# Reading a minibinder's interface with HU-beta

The starting design is an 87-residue helical minibinder that rests mainly through helices 1 and 3 on HU-beta, a bacterial DNA-binding protein.

Target sequence: MNKSELVDAVAQATQLSKAASGKVVDAVLSAISTSLSKGESVVLTGFGTFSLRERPARTGHNPKTGEPLEIKASKTPVFKAGKTLRDGIE

Starting design: SEKREAASLFLQAAKNVAKNVKRLVKGSSPELQRKGSIVSRLSPRVQKAIEEINYDDDENFRKKVIQIGGFLITSVLIYRRIKKALQ

Co-folded model of the target and the binder:
């Protein structure tokens, strides 16, 4: 499901126009993105939690040549569904 | 303002999806009615979150948008599941 399909799903469920539904989706996505960019976890009550998992910089190896590789520090968003969401879709 | 317009849309969306879900599950199986009750429990929490918005506080507003968005998106997904099950 892409963003356009999500907007359509919201419009269908809420009886809002596609334009209004787009504004709702945009506001939520922007709030999530801004919070994650600040290093904050995002708890969507009734839905689940977005958080950041940090991976420190480390040295790995090229599995074919054995040469050292630099693996840079990174942050990866992760999502854990809440009980309310799991109960609603099962 | 943009914040007030967004809040108005959130409130309308929450009321509408709750009404639509309640309509869909009327007379349906107990399993689908249980799904509908989840939406019914979420709807008042959205209204409370909207009432707690401080329009002069960007951080408060962003956190409330997240709260409201979580309830709303979950309710929309449940609506879709019920509708698909009834096809």
């Amino acid at each position: 499901m892409n963003k356009s399909e999500l907007v359509d799903a919201v419009a269908q469920a809420t009886q809002l126009s596609k334009a209004a539904s787009g504004k709702v989706v945009d506001a939520v996505l922007s709030a999530i993105s801004t919070s994650l960019s600040k290093g904050e976890s995002v708890v969507l009550t009734g839905f689940g939690t977005f958080s950041l998992r940090e991976r420190p910089a480390r040295t790995g190896h090229n599995p074919k040549t054995g040469e050292p590789l630099e693996i840079k520090a990174s942050k990866t968003p992760v999502f854990k569904a809440g009980k309310t969401l799991r109960d609603g879709i099962e | 303002s943009e914040k007030r317009e967004a809040a108005s849309l959130f409130l309308q969306a929450a009321k509408n999806v709750a009404k639509n879900v309640k309509r869909l599950v009327k007379g349906s199986s107990p399993e689908l009615q249980r799904k509908g009750s989840i939406v019914s429990r979420l709807s008042p929490r959205v209204q409370k979150a909207i009432e707690e918005i401080n329009y002069d506080d960007d951080e408060n507003f962003r956190k409330k948008v997240i709260q409201i968005g979580g309830f709303l998106i979950t309710s929309v997904l449940i609506y879709r599941r019920i509708k698909k099950a009834l096809q």

Residues belong to the binder unless introduced as the target's. On helix 1, F10 lies against target V24 and V28, and E5 forms a salt bridge with target K23. On helix 3, R62 pairs with target E40, I66 meets target A31, V42 and L44, and I73 touches target F47.

Every structure and outcome here is computed, with nothing measured in a laboratory. Each mutant is built from, and compared with, the incumbent, the best design so far.

## Around the target's loops

Problem: Suppose V17->I/N20->M/E59->K/F71->G is introduced. What happens to binding?

Solution: It probably weakens greatly, and no reliable pose emerges. E59 had a salt bridge with target K38, which lysine would repel, while F71 covered target T45 and G46 with a ring that glycine lacks. Either change could contribute.

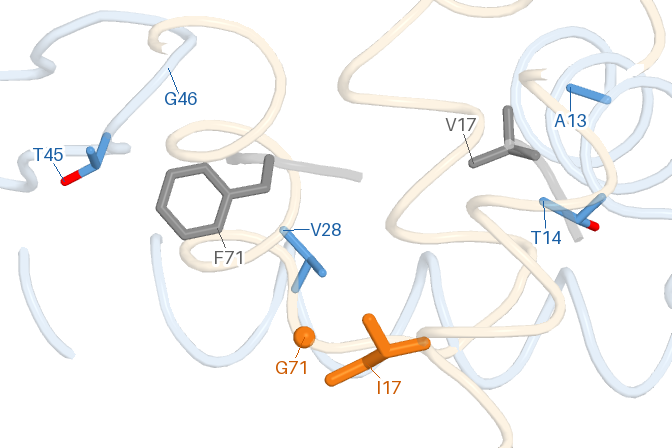
F71->G and V17->I are laid onto the earlier pose near target A13, T45 and G46, with old side chains gray, new ones orange and target residues blue. Here and below, any dashes link polar atoms that lie close in one sampled model; the discussion ignores those that don't recur across predictions.

Problem: How does binding shift, if at all, with Y79->I/R81->Y?

Solution: It hardly shifts in the prediction, so the incumbent stays. I79 keeps target A13 but loses target Q12, and Y81 gives up arginine's hydrogen bond to the backbone of target I89. Those contacts appear dispensable.

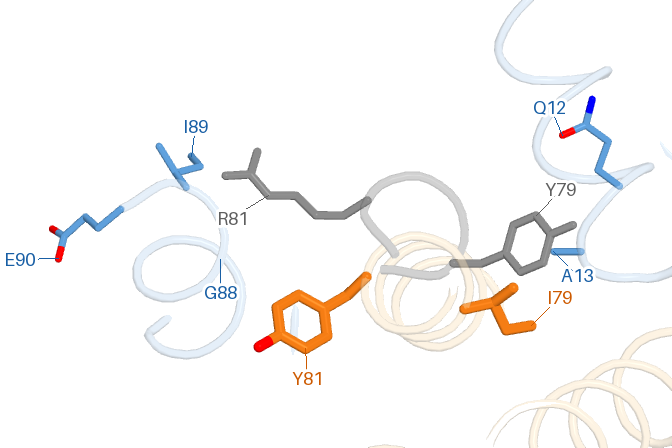
Y79->I and R81->Y appear with target Q12, A13 and I89.

Problem: Does R45->W/G69->K/R81->P cost any binding?

Solution: Yes, predicted binding falls steeply, and the binder cannot be placed confidently. G69 lay close to target V28, where lysine might bury a charge. Proline could also disrupt helix 3.

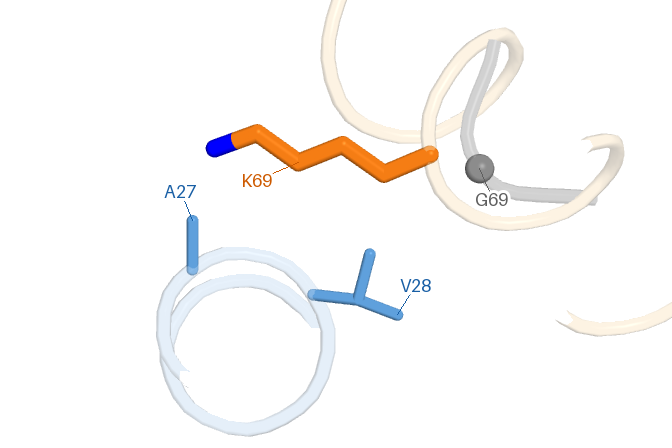
G69->K is shown beside target A27 and V28.

Problem: Should N20->I/K83->R be considered a gain-of-binding mutant?

Solution: Yes, it gains predicted binding and becomes the incumbent. I20 trades a hydrogen bond to the backbone of target A13 for packing against target Q15. R83 hydrogen-bonds to target Q12, which lysine only grazed. Either substitution may be responsible.

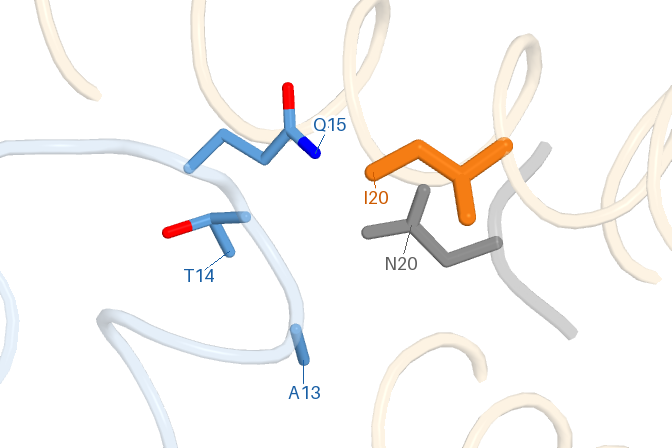
N20->I is shown with target A13, T14 and Q15.

## The target's helical face and its flanks

Problem: True or false: E5->R/E59->I/L72->Q/I73->R binds less tightly than the incumbent.

Solution: True, predicted binding is far weaker, with no dependable pose. R5 replaces the acidic partner of target K23 with a like charge, and R73 brings charge where isoleucine met target F47. Both are plausible penalties.

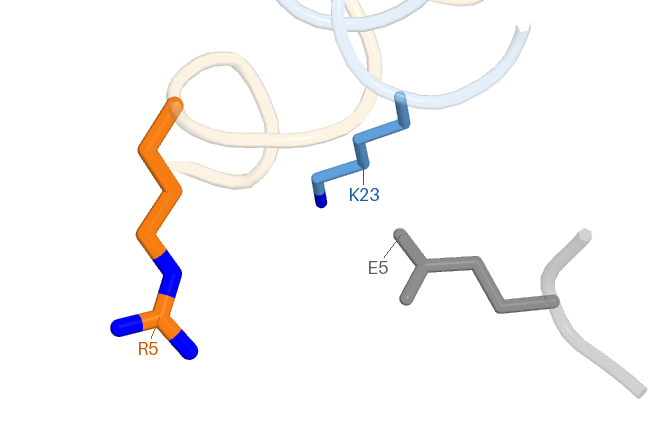
E5->R is laid onto the earlier pose beside target K23.

Problem: Suppose the binder receives V17->L/I66->W/L77->W/R83->H. What happens to binding?

Solution: It likely weakens sharply. W66 loses target A31 and reaches target V43, W77 leaves target F47 for target L85 and G88, and H83 drops the bond to target Q12. The tryptophans may be too bulky to sit where the aliphatic residues did.

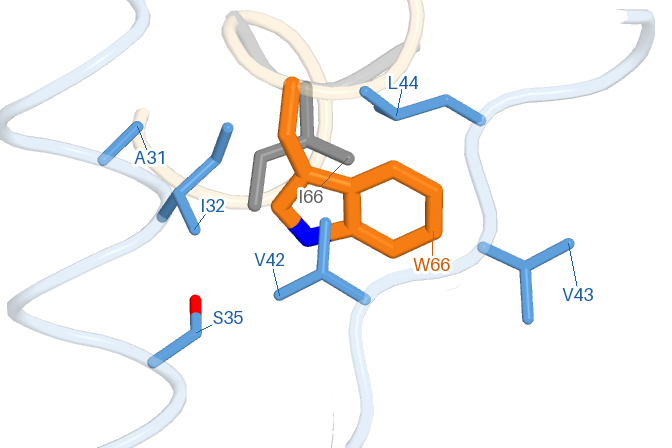
I66->W appears among target A31, V42 and V43.

Problem: How does binding shift, if at all, with A6->L/V17->I/I38->R?

Solution: It shifts upward in the prediction, and all three substitutions carry forward. L6 reaches target A27, I17 firms up a marginal contact with target A13, and R38 hydrogen-bonds to target T84. Neither A6 nor I38 had a steady partner, so added reach may help.

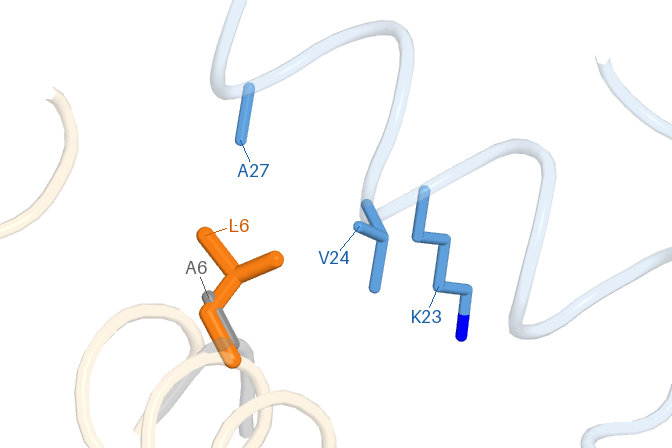
A6->L is shown with target K23, V24 and A27.

Problem: Does I20->H/G69->W cost any binding?

Solution: Yes, modelled binding drops. H20 adds a bond to the backbone of target A13, and W69 touches target V10, V24, V28 and L44. However, the hydrogen bonds from R38 to target T84 and from T74 to the backbone of target T45 vanish, suggesting that the large ring displaces other contacts.

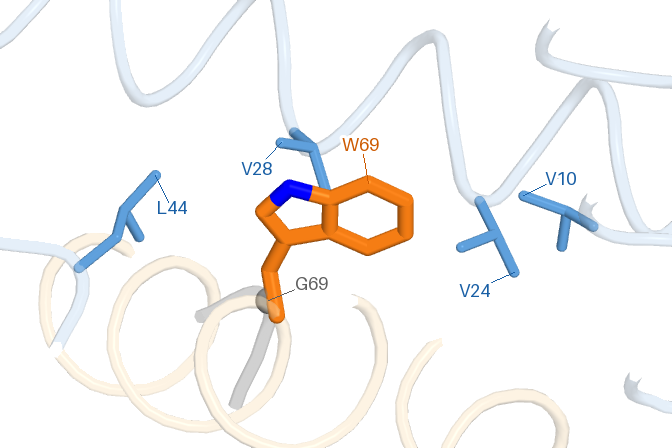
G69->W appears among target V10, V24, V28 and L44.

Problem: Should R38->I/Y79->H/R80->E/R81->E count as a gain-of-binding mutant?

Solution: No, it loses predicted binding. Positions 38 and 81 both give up hydrogen bonds to target T84, while H79 still meets target A13. Glutamate cannot donate a side-chain hydrogen bond as arginine does, which may explain part of the loss.

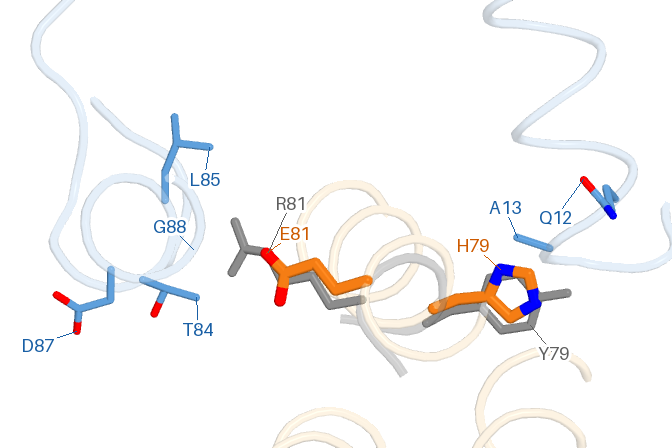
R81->E and Y79->H are shown with target A13, T84 and G88.

## Where the target's helix meets its strands

Problem: True or false: Q12->S/I20->Q/R62->K/I66->N binds less tightly than the incumbent.

Solution: True, by a wide predicted margin. K62 keeps the charge but loses arginine's salt bridge with target E40 and hydrogen bond to target S35, bonding to target S30 instead. N66 bonds to target S35 but sets a polar amide against nonpolar target A31 and V42, probably at a cost. S12 scarcely reaches target L16.

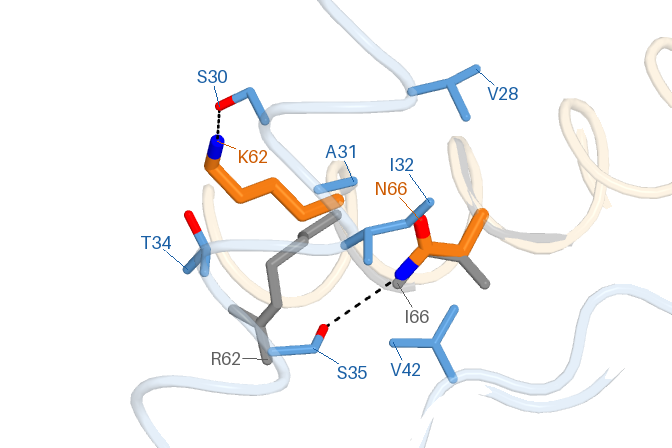
R62->K and I66->N appear with target S30, A31, S35 and V42.

Problem: Suppose F10->A/A13->I/R62->F/I66->F is introduced. What happens to binding?

Solution: It probably weakens severely, and no trustworthy pose remains. A10 lacks the ring that covered target V24 and V28, and F62 cannot reproduce arginine's polar bonds. Extra bulk at positions 13 and 66 might add strain.

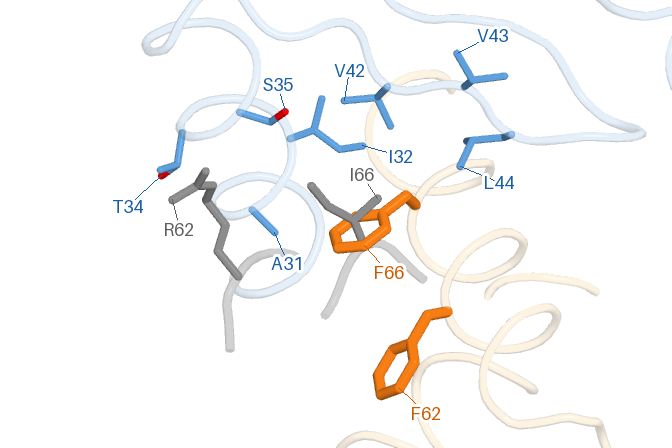
I66->F and R62->F are shown near target A31, T34, S35 and V42.

Problem: How does binding shift, if at all, with F10->M/I73->L?

Solution: Predicted binding stays about level, and the incumbent remains. M10 holds target V24 but releases target V28, while L73 preserves the contact with target F47. These nonpolar replacements seem tolerated together.

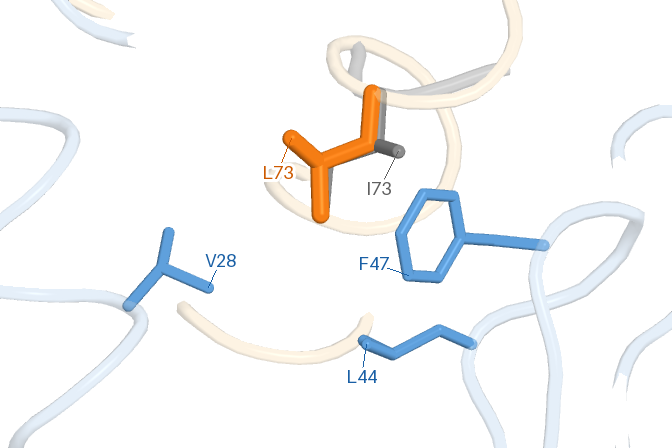
I73->L appears beside target V28, L44 and F47.

Problem: Does R38->N/V65->I cost any binding?

Solution: No, binding is expected to hold, though neither substitution is kept. N38 loses the bond to target T84, and I65 retains target A27 while losing target V28 and A31. The R38 hydrogen bond therefore looks nonessential.

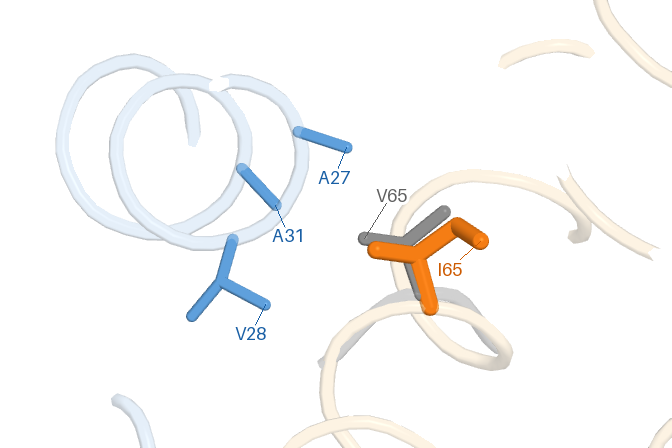
V65->I is shown with target A27, V28 and A31.

Problem: Should L9->H/N16->S/I66->F/L77->W be considered a gain-of-binding mutant?

Solution: No, the predicted loss is large. F66 adds target I32 and S35 to its contacts, but H9 loses target K23, W77 again leaves target F47, and R81 lets go of target T84. Both mutants containing W77 fare badly, though each also carries an aromatic residue at position 66.

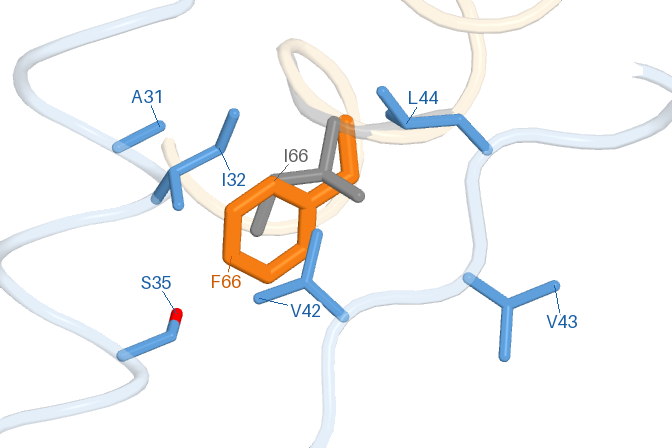
I66->F appears among target A31, I32, S35 and V42.

Problem: True or false: I66->L/I73->Y binds less tightly than the incumbent.

Solution: True, modelled binding is weaker. L66 keeps its partners and adds target I32 and L44, whereas Y73 exchanges target F47 for target V28. Losing that ring contact may outweigh the added packing, although neither substitution is tested alone.

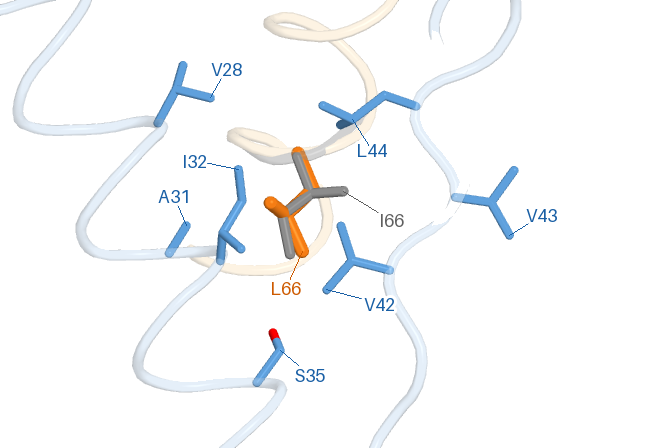
I66->L is shown with target A31, I32, V42 and L44.

## The patches around target A27 and T84

Problem: Suppose the binder receives L6->F/I78->Q/R83->N. What happens to binding?

Solution: It probably weakens. F6 adds target V24, but F10 loses target V28 and I17 moves from target A13 to target T14, so the ring may nudge helix 1. Q78 remains marginal at target T84, and N83 loses a faint contact with target Q12.

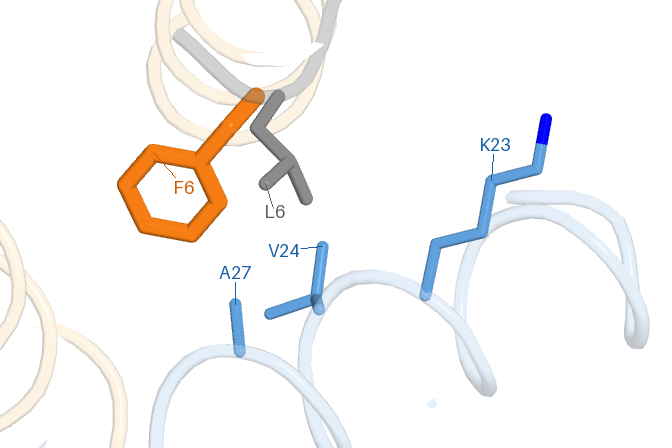
L6->F appears beside target K23, V24 and A27.

Problem: How does binding shift, if at all, with P44->R/Q47->F/I73->L/R81->Q?

Solution: Predicted binding shifts upward, making this mutant the incumbent. L73 stays on target F47, Q81 keeps the bond to the backbone of target T84, and T74 gains one to the backbone of target F47. Binder positions 44 and 47 have no steady partner before or after. Removing proline might stabilize helix 2, but the contacts do not single out a cause.

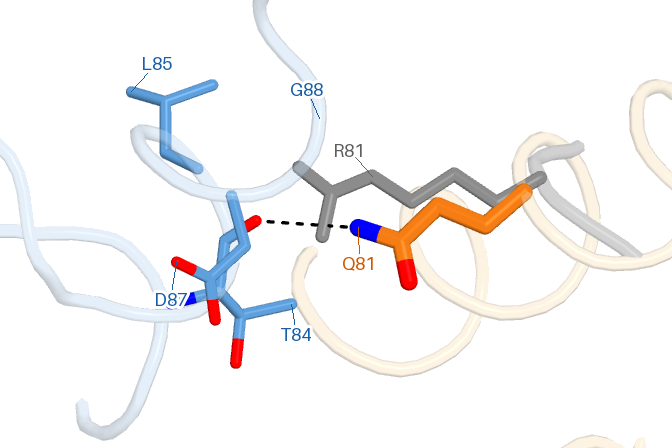
R81->Q is shown with target T84, L85, D87 and G88.

## The whole interface

This last incumbent is the best design overall, with a confident modelled interface and far better predicted binding than the start. It carries A6->L/V17->I/N20->I/I38->R/P44->R/Q47->F/I73->L/R81->Q/K83->R.

Final design: SEKRELASLFLQAAKNIAKIVKRLVKGSSPELQRKGSRVSRLSRRVFKAIEEINYDDDENFRKKVIQIGGFLLTSVLIYRQIRKALQ

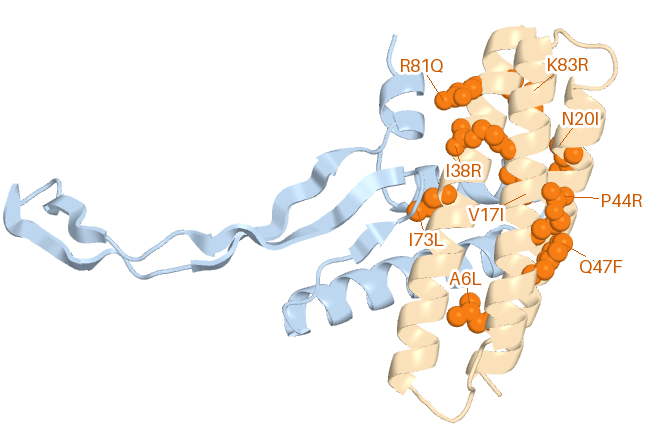
The final complex shows the target in pale blue and the binder in pale orange, with side chains that differ from the start as orange spheres.

On helix 1, the predictions favor medium-sized nonpolar side chains: L6 on target A27, L9 on target A20, K23 and V24, I17 on target A13, and I20 on target Q15. Position 10 accepts phenylalanine or methionine, and acidic E5 complements target K23.

On helix 3, they favor arginine at 62 for target S35 and E40, isoleucine at 66 for target A31 and V42, and aliphatic residues at 73 and 77 for target F47. Hydrogen-bond donors T74 and Q81 engage the target's backbone, while position 38 on helix 2 seems more forgiving.

The predictions argue against bulk at 69, aromatic residues at 66, 73 or 77, charge on the nonpolar face, and new glycine or proline within helix 3. Because substitutions always come in groups here, each of these preferences remains an inference.